# Fitting a nanobody to the helices of a DUF433 protein

How does a binder cover a surface where oily and charged side chains sit side by side? That is the problem posed by this DUF433 domain-containing protein from Herpetosiphon, whose largely helical site mixes aromatic and aliphatic residues with histidines and carboxylates.

The target sequence: MMMNIEDFFEFRADGAIRIRGHRIDLAHILPYYHDGYSPEMIGLEFPSLPLTTIYAAILYYLSNQVRVDAYMETYFASAQAAITAHEAQATSPVSQRLVMRRNQAA

The starting nanobody: QVQLQESGGGLVQAGGSLRLSCAASGRIAGINFMGWFRQAPGKEREFVAAISSRWRIINYADSVKGRFTISRDNAKNTVYLQMNSLKPEDTAVYYCAALTYTADGSPTYYWGQGTQVTVSS

Predicted structure:
Amino acid sequence: MMMNIEDFFEFRADGAIRIRGHRIDLAHILPYYHDGYSPEMIGLEFPSLPLTTIYAAILYYLSNQVRVDAYMETYFASAQAAITAHEAQATSPVSQRLVMRRNQAA
Amino acid sequence: QVQLQESGGGLVQAGGSLRLSCAASGRIAGINFMGWFRQAPGKEREFVAAISSRWRIINYADSVKGRFTISRDNAKNTVYLQMNSLKPEDTAVYYCAALTYTADGSPTYYWGQGTQVTVSS
Repeated sequence: MMMNIEDFFEFRADGAIRIRGHRIDLAHILPYYHDGYSPEMIGLEFPSLPLTTIYAAILYYLSNQVRVDAYMETYFASAQAAITAHEAQATSPVSQRLVMRRNQAA
Repeated sequence: QVQLQESGGGLVQAGGSLRLSCAASGRIAGINFMGWFRQAPGKEREFVAAISSRWRIINYADSVKGRFTISRDNAKNTVYLQMNSLKPEDTAVYYCAALTYTADGSPTYYWGQGTQVTVSS
């Protein structure tokens, strides 16, 4: 059987590299690898991912660093924008105190 | 589950320097993003600088390029903001932020309580 490593991923038009069949992106996995996690330890953090998928993600990164570095730049810029937009509503001091009170009252 | 604690704010004269620190604690494994935002009275919170965990991708707001430097100490899970050539318009509460992802790929955002920086002329 011929296995193409790119078959583990969905390469989206917006530049995202998603694990095929999952809501998990390559960018979600790689920080654990850089923190020194083995593929087996990453599997404990992402129980839905087969171990073969995790090894494929790491191999793909190591074999395609230029493309993955460009992907991480785009991903990082998008995450930065999303944090700004998300927190404009949710992190006002008043909103945070109200959420904390509701959570504690339960 | 991630706690962020800022320090290093204060009062400084224009042209001076300050160094802010943000220490991350708790469940810090796999932190993807750490950075700084600021909010002046009556204004929206704005981006200042950010650093990726391992890719050495560093972004700055245009207003601070050449004056501010962000860095990270991975062993301490601490991010620093060296602020040089400070101007009165840099006066704001500075907030540290972090991004992680849950097992199902959902983002989780964390914020510190903020540290006041006041630059007098």

Computation, not experiment, supplies every structure here and every verdict on whether binding rises, falls or holds. Numbering is sequential along each chain rather than by an antibody scheme. Each step mutates the parent sequence, meaning the best nanobody so far, and only improvements are carried forward.

## Step 1: Phe33→Pro

Phe33 in CDR1 rests against target Phe76, Gln80 and Ile83. Should proline be adopted, the target is predicted to be held about equally tightly. Pro33 meets target Phe76, Ala79 and Ile83, suggesting that a nonpolar side chain can serve here without being aromatic.

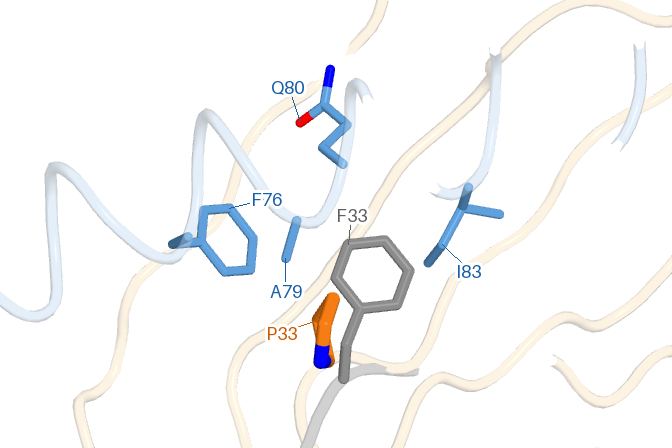
Phe33→Pro beside target Phe76, Ala79, Gln80 and Ile83, with the old side chain gray, the new one orange and target residues blue. The close-ups each come from a single predicted structure, whose polar contacts are dashed; the text follows the consensus of the predictions, so the two can differ.

## Step 2: Trp55→Phe

Trp55 in CDR2 sits among target Leu30, His34, Tyr61 and Met72 and hydrogen-bonds to Asp69. Summary for Trp55→Phe: a neutral change in predicted binding. Phenylalanine loses only Asp69, so the ring's packing probably matters more than that bond.

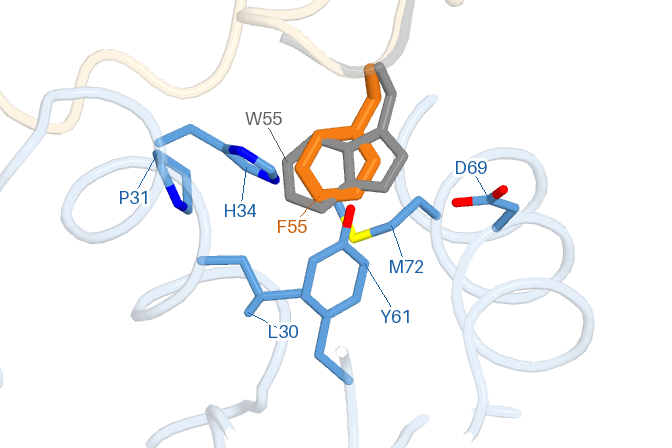
Trp55→Phe among target Leu30, His34, Tyr61, Asp69 and Met72.

## Step 3: Asn32→Arg

Asn32 in CDR1 hydrogen-bonds to the backbone of target Ala27 and touches Pro31 and Tyr75. It would seem that arginine leaves computed affinity far lower. No reliable bound arrangement emerges; perhaps a long, charged side chain is hard to accommodate here.

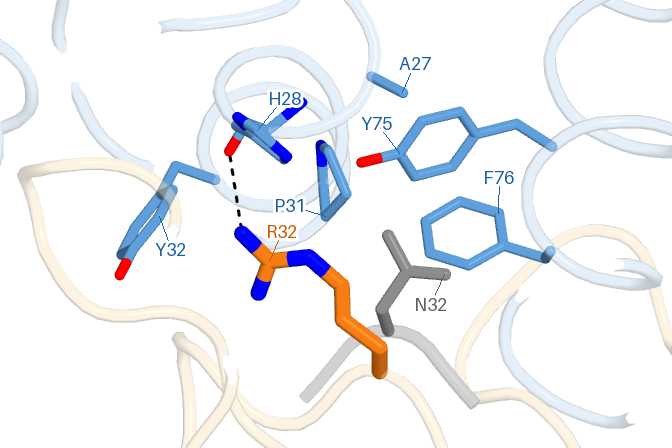
Asn32→Arg near target Ala27, Pro31 and Tyr75.

## Step 4: Ile31→Leu + Arg54→Pro + Tyr101→Phe

Ile31 in CDR1 grazes target Pro31 and Asp35, while Arg54 in CDR2 bonds to the backbone of target His34. Tyr101 in CDR3 contacts target His28 and hydrogen-bonds to Tyr75. With all three mutations, the modelled grip is about as tight as before.

Pro54 and Phe101 keep their neighbors without the hydrogen bonds, and binder Trp55 loses some packing. Those bonds look dispensable, though opposing effects could be cancelling.

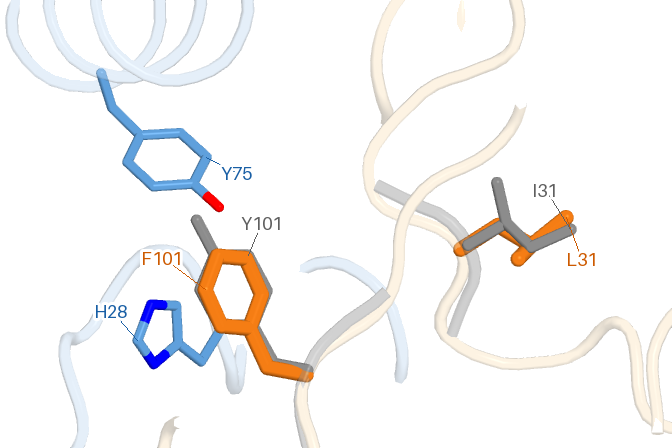
Tyr101→Phe and Ile31→Leu, with target His28 and Tyr75.

## Step 5: Thr102→Asp

Thr102 in CDR3 only brushes target Phe46. Summary for Thr102→Asp: neutral, by prediction. Aspartate is just as peripheral, so its charge probably stays in water.

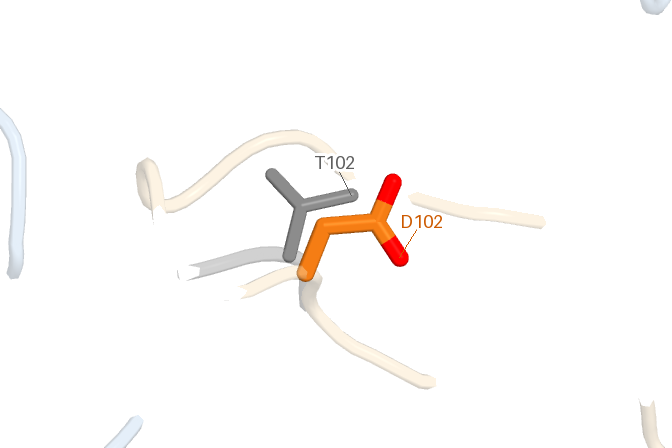
Thr102→Asp, with no target residue near enough to draw.

## Step 6: Ala29→Ser + Asn32→Tyr + Tyr101→Ile

Ala29 in CDR1 touches target Tyr37, Asn32 meets target Ala27, Pro31 and Tyr75, and Tyr101 lies against target His28 and Tyr75. It would seem that the trio leaves predicted affinity higher, and this becomes the parent sequence.

Ser29 makes a backbone hydrogen bond with target Tyr32. The binder's own Tyr32 bonds to the backbone of target His28 and covers target His28, Pro31 and Tyr32. Ile101 retains target His28, and binder Arg54 settles against target Pro31, Tyr32 and Asp35. The gain may reflect this broad rearrangement, and no single mutation can claim it.

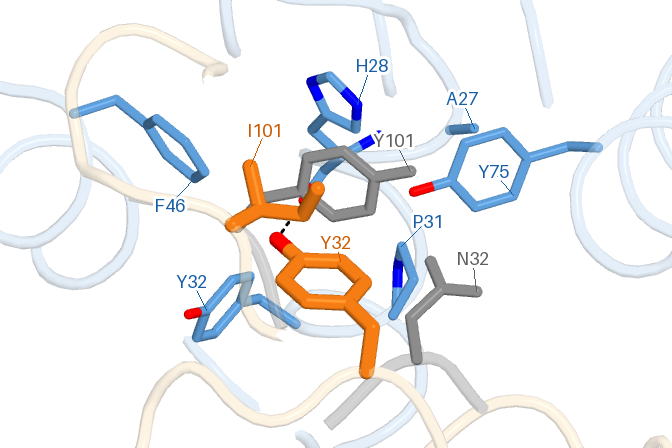
Asn32→Tyr and Tyr101→Ile near target His28, Pro31, Tyr32 and Tyr75.

## Step 7: Ala50→Asn

Ala50 in CDR2 now sits against target Gln80. Should asparagine be adopted, the target is expected to be held much more weakly. Asn50 hardly reaches Gln80, binder Asn59 loses its hydrogen bond to that residue, and binder Ser52 leaves target Phe76. The larger, polar group probably disturbs a close fit.

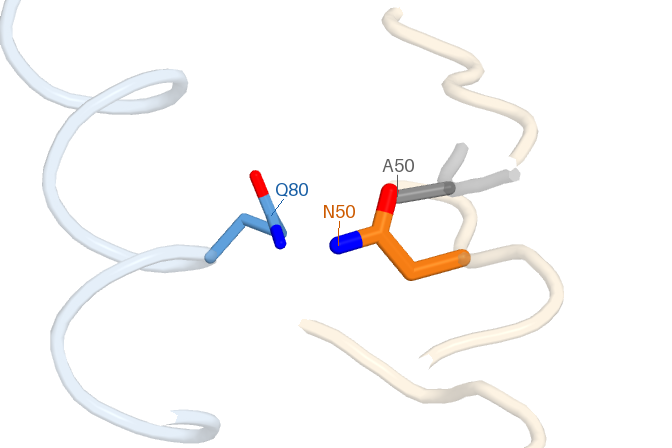
Ala50→Asn beside target Gln80.

## Step 8: Ser29→Asp + Phe33→Asn + Tyr109→Val

Ser29 bonds to target Tyr32, Phe33 covers target Phe76, Ala79, Gln80 and Ile83, and Tyr109 in CDR3 meets target Ala82, Ile83 and His86. Summary for this combination: a large predicted setback. The nanobody cannot be placed with confidence. Stripping two rings from around target Ile83 may be responsible, but the effects are not separable.

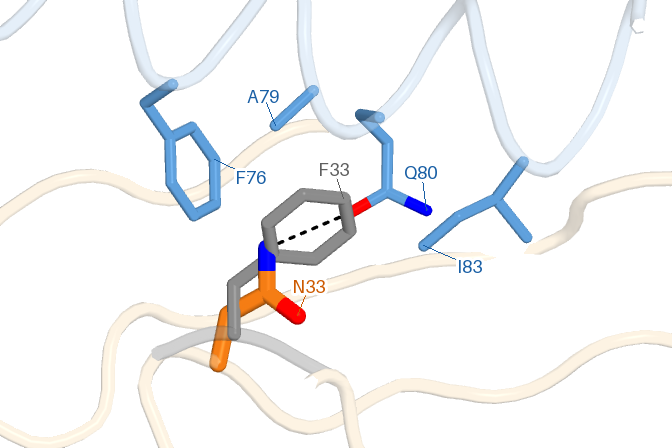
Phe33→Asn beside target Phe76, Ala79, Gln80 and Ile83.

## Step 9: Phe33→Ala + Trp55→Arg + Ile101→Phe

Phe33 spans target Phe76 to Ile83, Trp55 occupies the pocket around target Leu30 and Met72, and Ile101 touches target His28. These mutations would seem to leave computed affinity far lower. The bound geometry is uncertain, although lost nonpolar packing at binder positions 33 and 55 is a plausible cause.

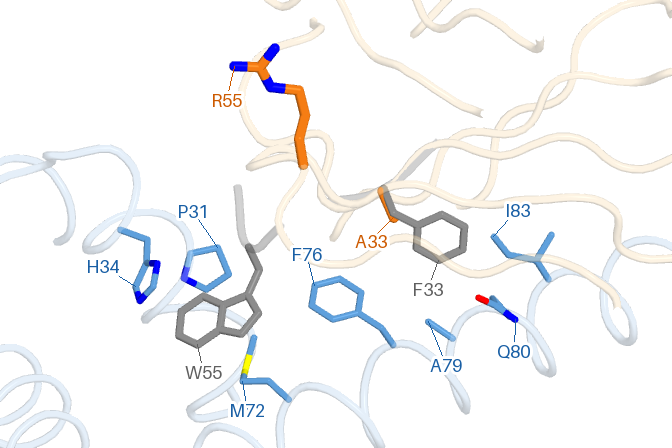
Trp55→Arg and Phe33→Ala, overlaid on the parent's pose, near target His34, Met72, Phe76 and Ile83.

## Step 10: Phe33→Met

Phe33 still lies along target Phe76, Ala79, Gln80 and Ile83. Should methionine take its place, the target is predicted to be held more tightly, so Met33 joins the parent sequence.

It touches the same residues, while binder Leu99 gains target Ala79 and binder Tyr32 trades target His28 and Pro31 for Tyr75. A flexible, nonpolar chain may follow the helix better than a rigid ring.

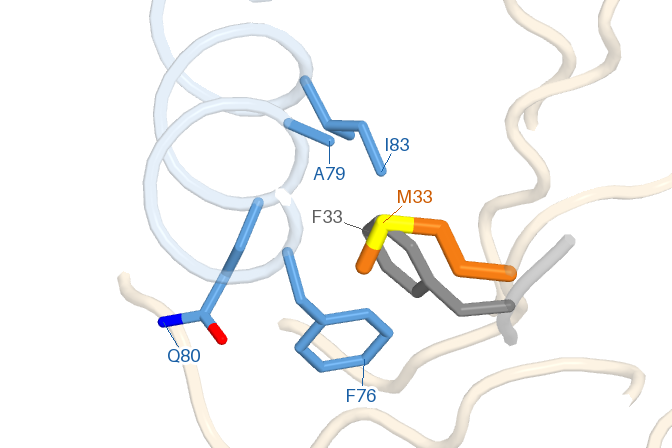
Phe33→Met against target Phe76, Ala79, Gln80 and Ile83.

## Step 11: Ala103→Ser

Ala103 in CDR3 skims target Ile24, Glu45, Phe46 and Pro47. Summary for Ala103→Ser: no real change in modelled binding. Serine sits just as loosely, apparently finding no partner for its hydroxyl.

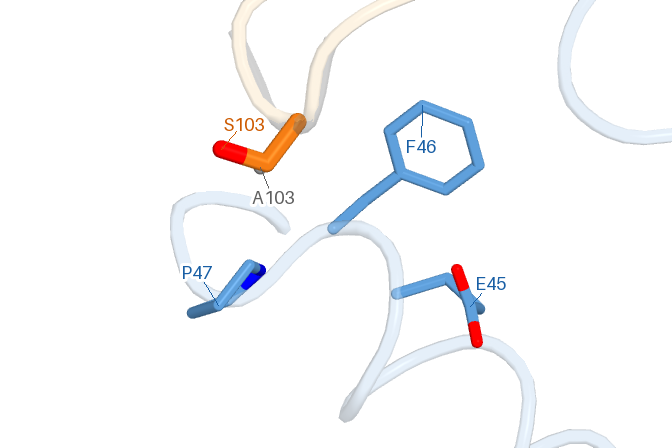
Ala103→Ser near target Glu45, Phe46 and Pro47.

## Step 12: Ile101→Tyr

Ile101 leans on target His28. It would seem that restoring tyrosine leaves predicted affinity about where it was. Tyr101 also contacts His28, suggesting that either side chain offers enough nonpolar surface.

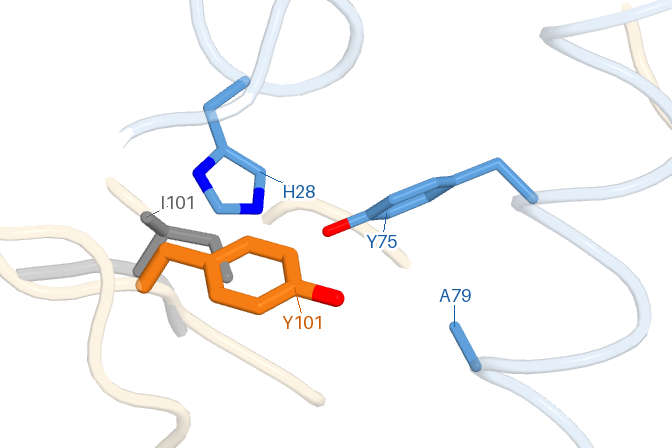
Ile101→Tyr with target His28, Tyr75 and Ala79.

## Step 13: Trp55→Arg

Trp55 is surrounded by target Leu30, Pro31, His34, Tyr61 and Met72. Should arginine be adopted, the computed hold will be far weaker. No dependable pose results, probably because this largely hydrophobic pocket suits a ring better than a charge. This mutation alone might account for step 9.

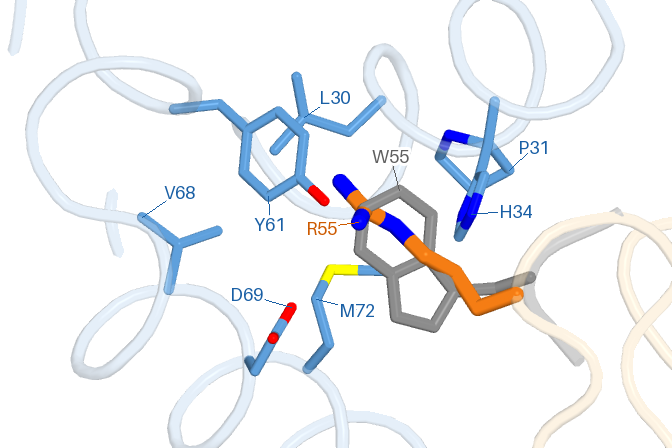
Trp55→Arg, overlaid on the parent's pose, among target Leu30, His34, Tyr61 and Met72.

## Step 14: Ile57→Trp

Ile57 in CDR2 touches target Met72, Glu73 and Phe76. Summary for Ile57→Trp: a predicted improvement, carried into the parent sequence.

Trp57 hydrogen-bonds to target Glu73 and stretches over Phe76, Ala77 and Gln80. Binder Met33 and Ala50 give up target Phe76, while binder Tyr32 returns to target His28 and Pro31. The indole likely suits this mixed surface by pairing a broad face with an NH donor.

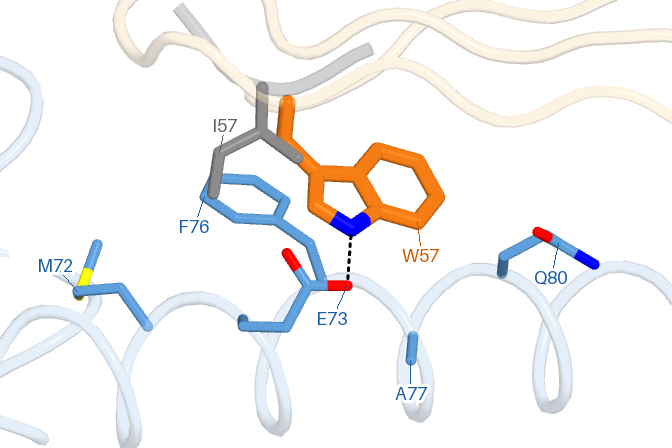
Ile57→Trp along target Met72, Glu73, Phe76, Ala77 and Gln80.

## Step 15: Tyr32→Asn

Binder Tyr32 bonds to the backbone of target His28 and contacts target Pro31 and Tyr32. Returning to asparagine would seem to leave modelled affinity roughly unchanged. Asn32 makes only glancing contact, but gains elsewhere may compensate, including a hydrogen bond from binder Arg56 to target His34.

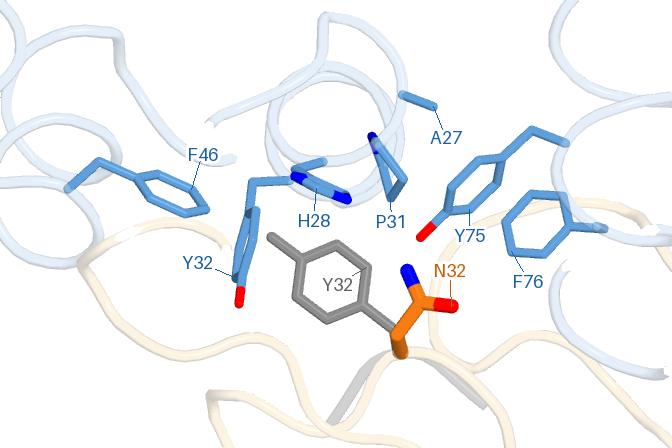
Tyr32→Asn near target Ala27, His28, Pro31 and Tyr32.

## Step 16: Ile101→Thr

Ile101 again starts against target His28. Should threonine replace it, the target is expected to be held much more weakly. Thr101 keeps that contact, but binder Tyr32 loses target His28, and binder Arg27 loses its salt bridge to target Glu45. A smaller, more polar residue may unsettle CDR1, though binder Arg56 gains a salt bridge to target Asp69, so the contacts explain the drop only partly.

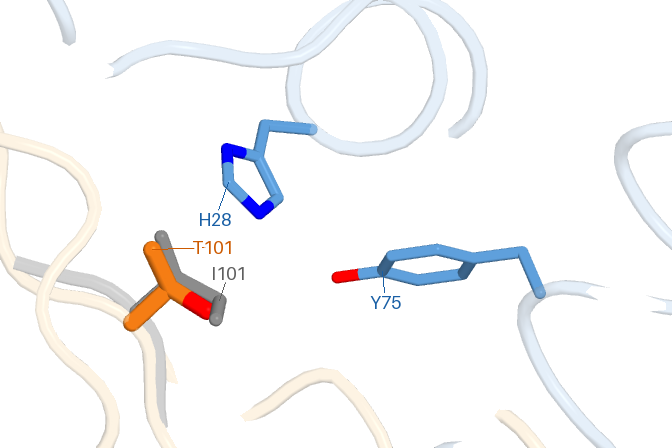
Ile101→Thr beside target His28 and Tyr75.

## Step 17: Tyr109→Arg

Tyr109 covers target Ala82, Ile83 and His86. Summary for Tyr109→Arg: a neutral change in computed binding. Arginine still lies against target Ile83 and hydrogen-bonds to the backbones of Ala82 and Ile83, which may offset the missing ring.

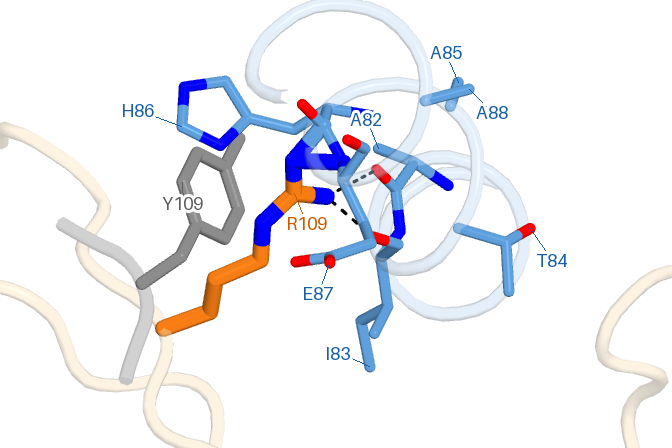
Tyr109→Arg near target Ala82, Ile83 and His86.

## Ala29→Ser + Asn32→Tyr + Phe33→Met + Ile57→Trp + Tyr101→Ile

The best design combines steps 6, 10 and 14 and is predicted to bind far better than the starting nanobody, with a confidently modelled interface.

Its sequence: QVQLQESGGGLVQAGGSLRLSCAASGRISGIYMMGWFRQAPGKEREFVAAISSRWRWINYADSVKGRFTISRDNAKNTVYLQMNSLKPEDTAVYYCAALTITADGSPTYYWGQGTQVTVSS

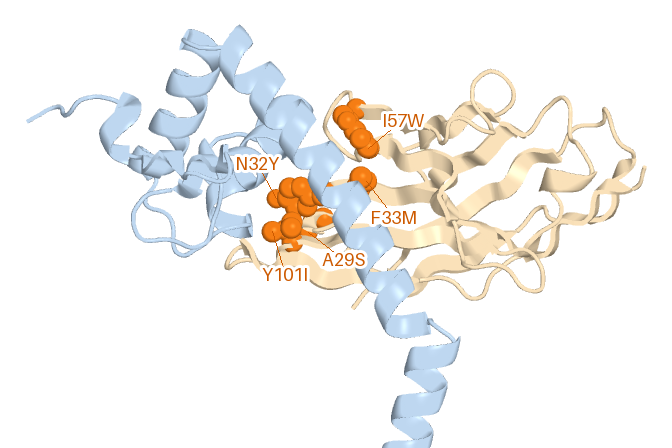
The whole final complex, with the target pale blue, the binder pale orange and side chains that differ from the start as orange spheres.

## What this target wants from a binder

The predictions favor nonpolar cover along the target helix from Met72 to Ile83, especially methionine at binder position 33 and tryptophan at 57. Binder position 55 wants an aromatic ring, 50 does better with small alanine, and 101 accepts isoleucine or tyrosine. Around this core, binder Arg27, Arg45 and Arg54 form modelled salt bridges with target Glu45, Glu87 and Asp35, respectively.

There is more freedom at binder positions 32 (tyrosine or asparagine) and 109 (tyrosine or arginine), and at peripheral 102 and 103. The predictions argue against arginine at 32 or 55, asparagine at 50 and threonine at 101.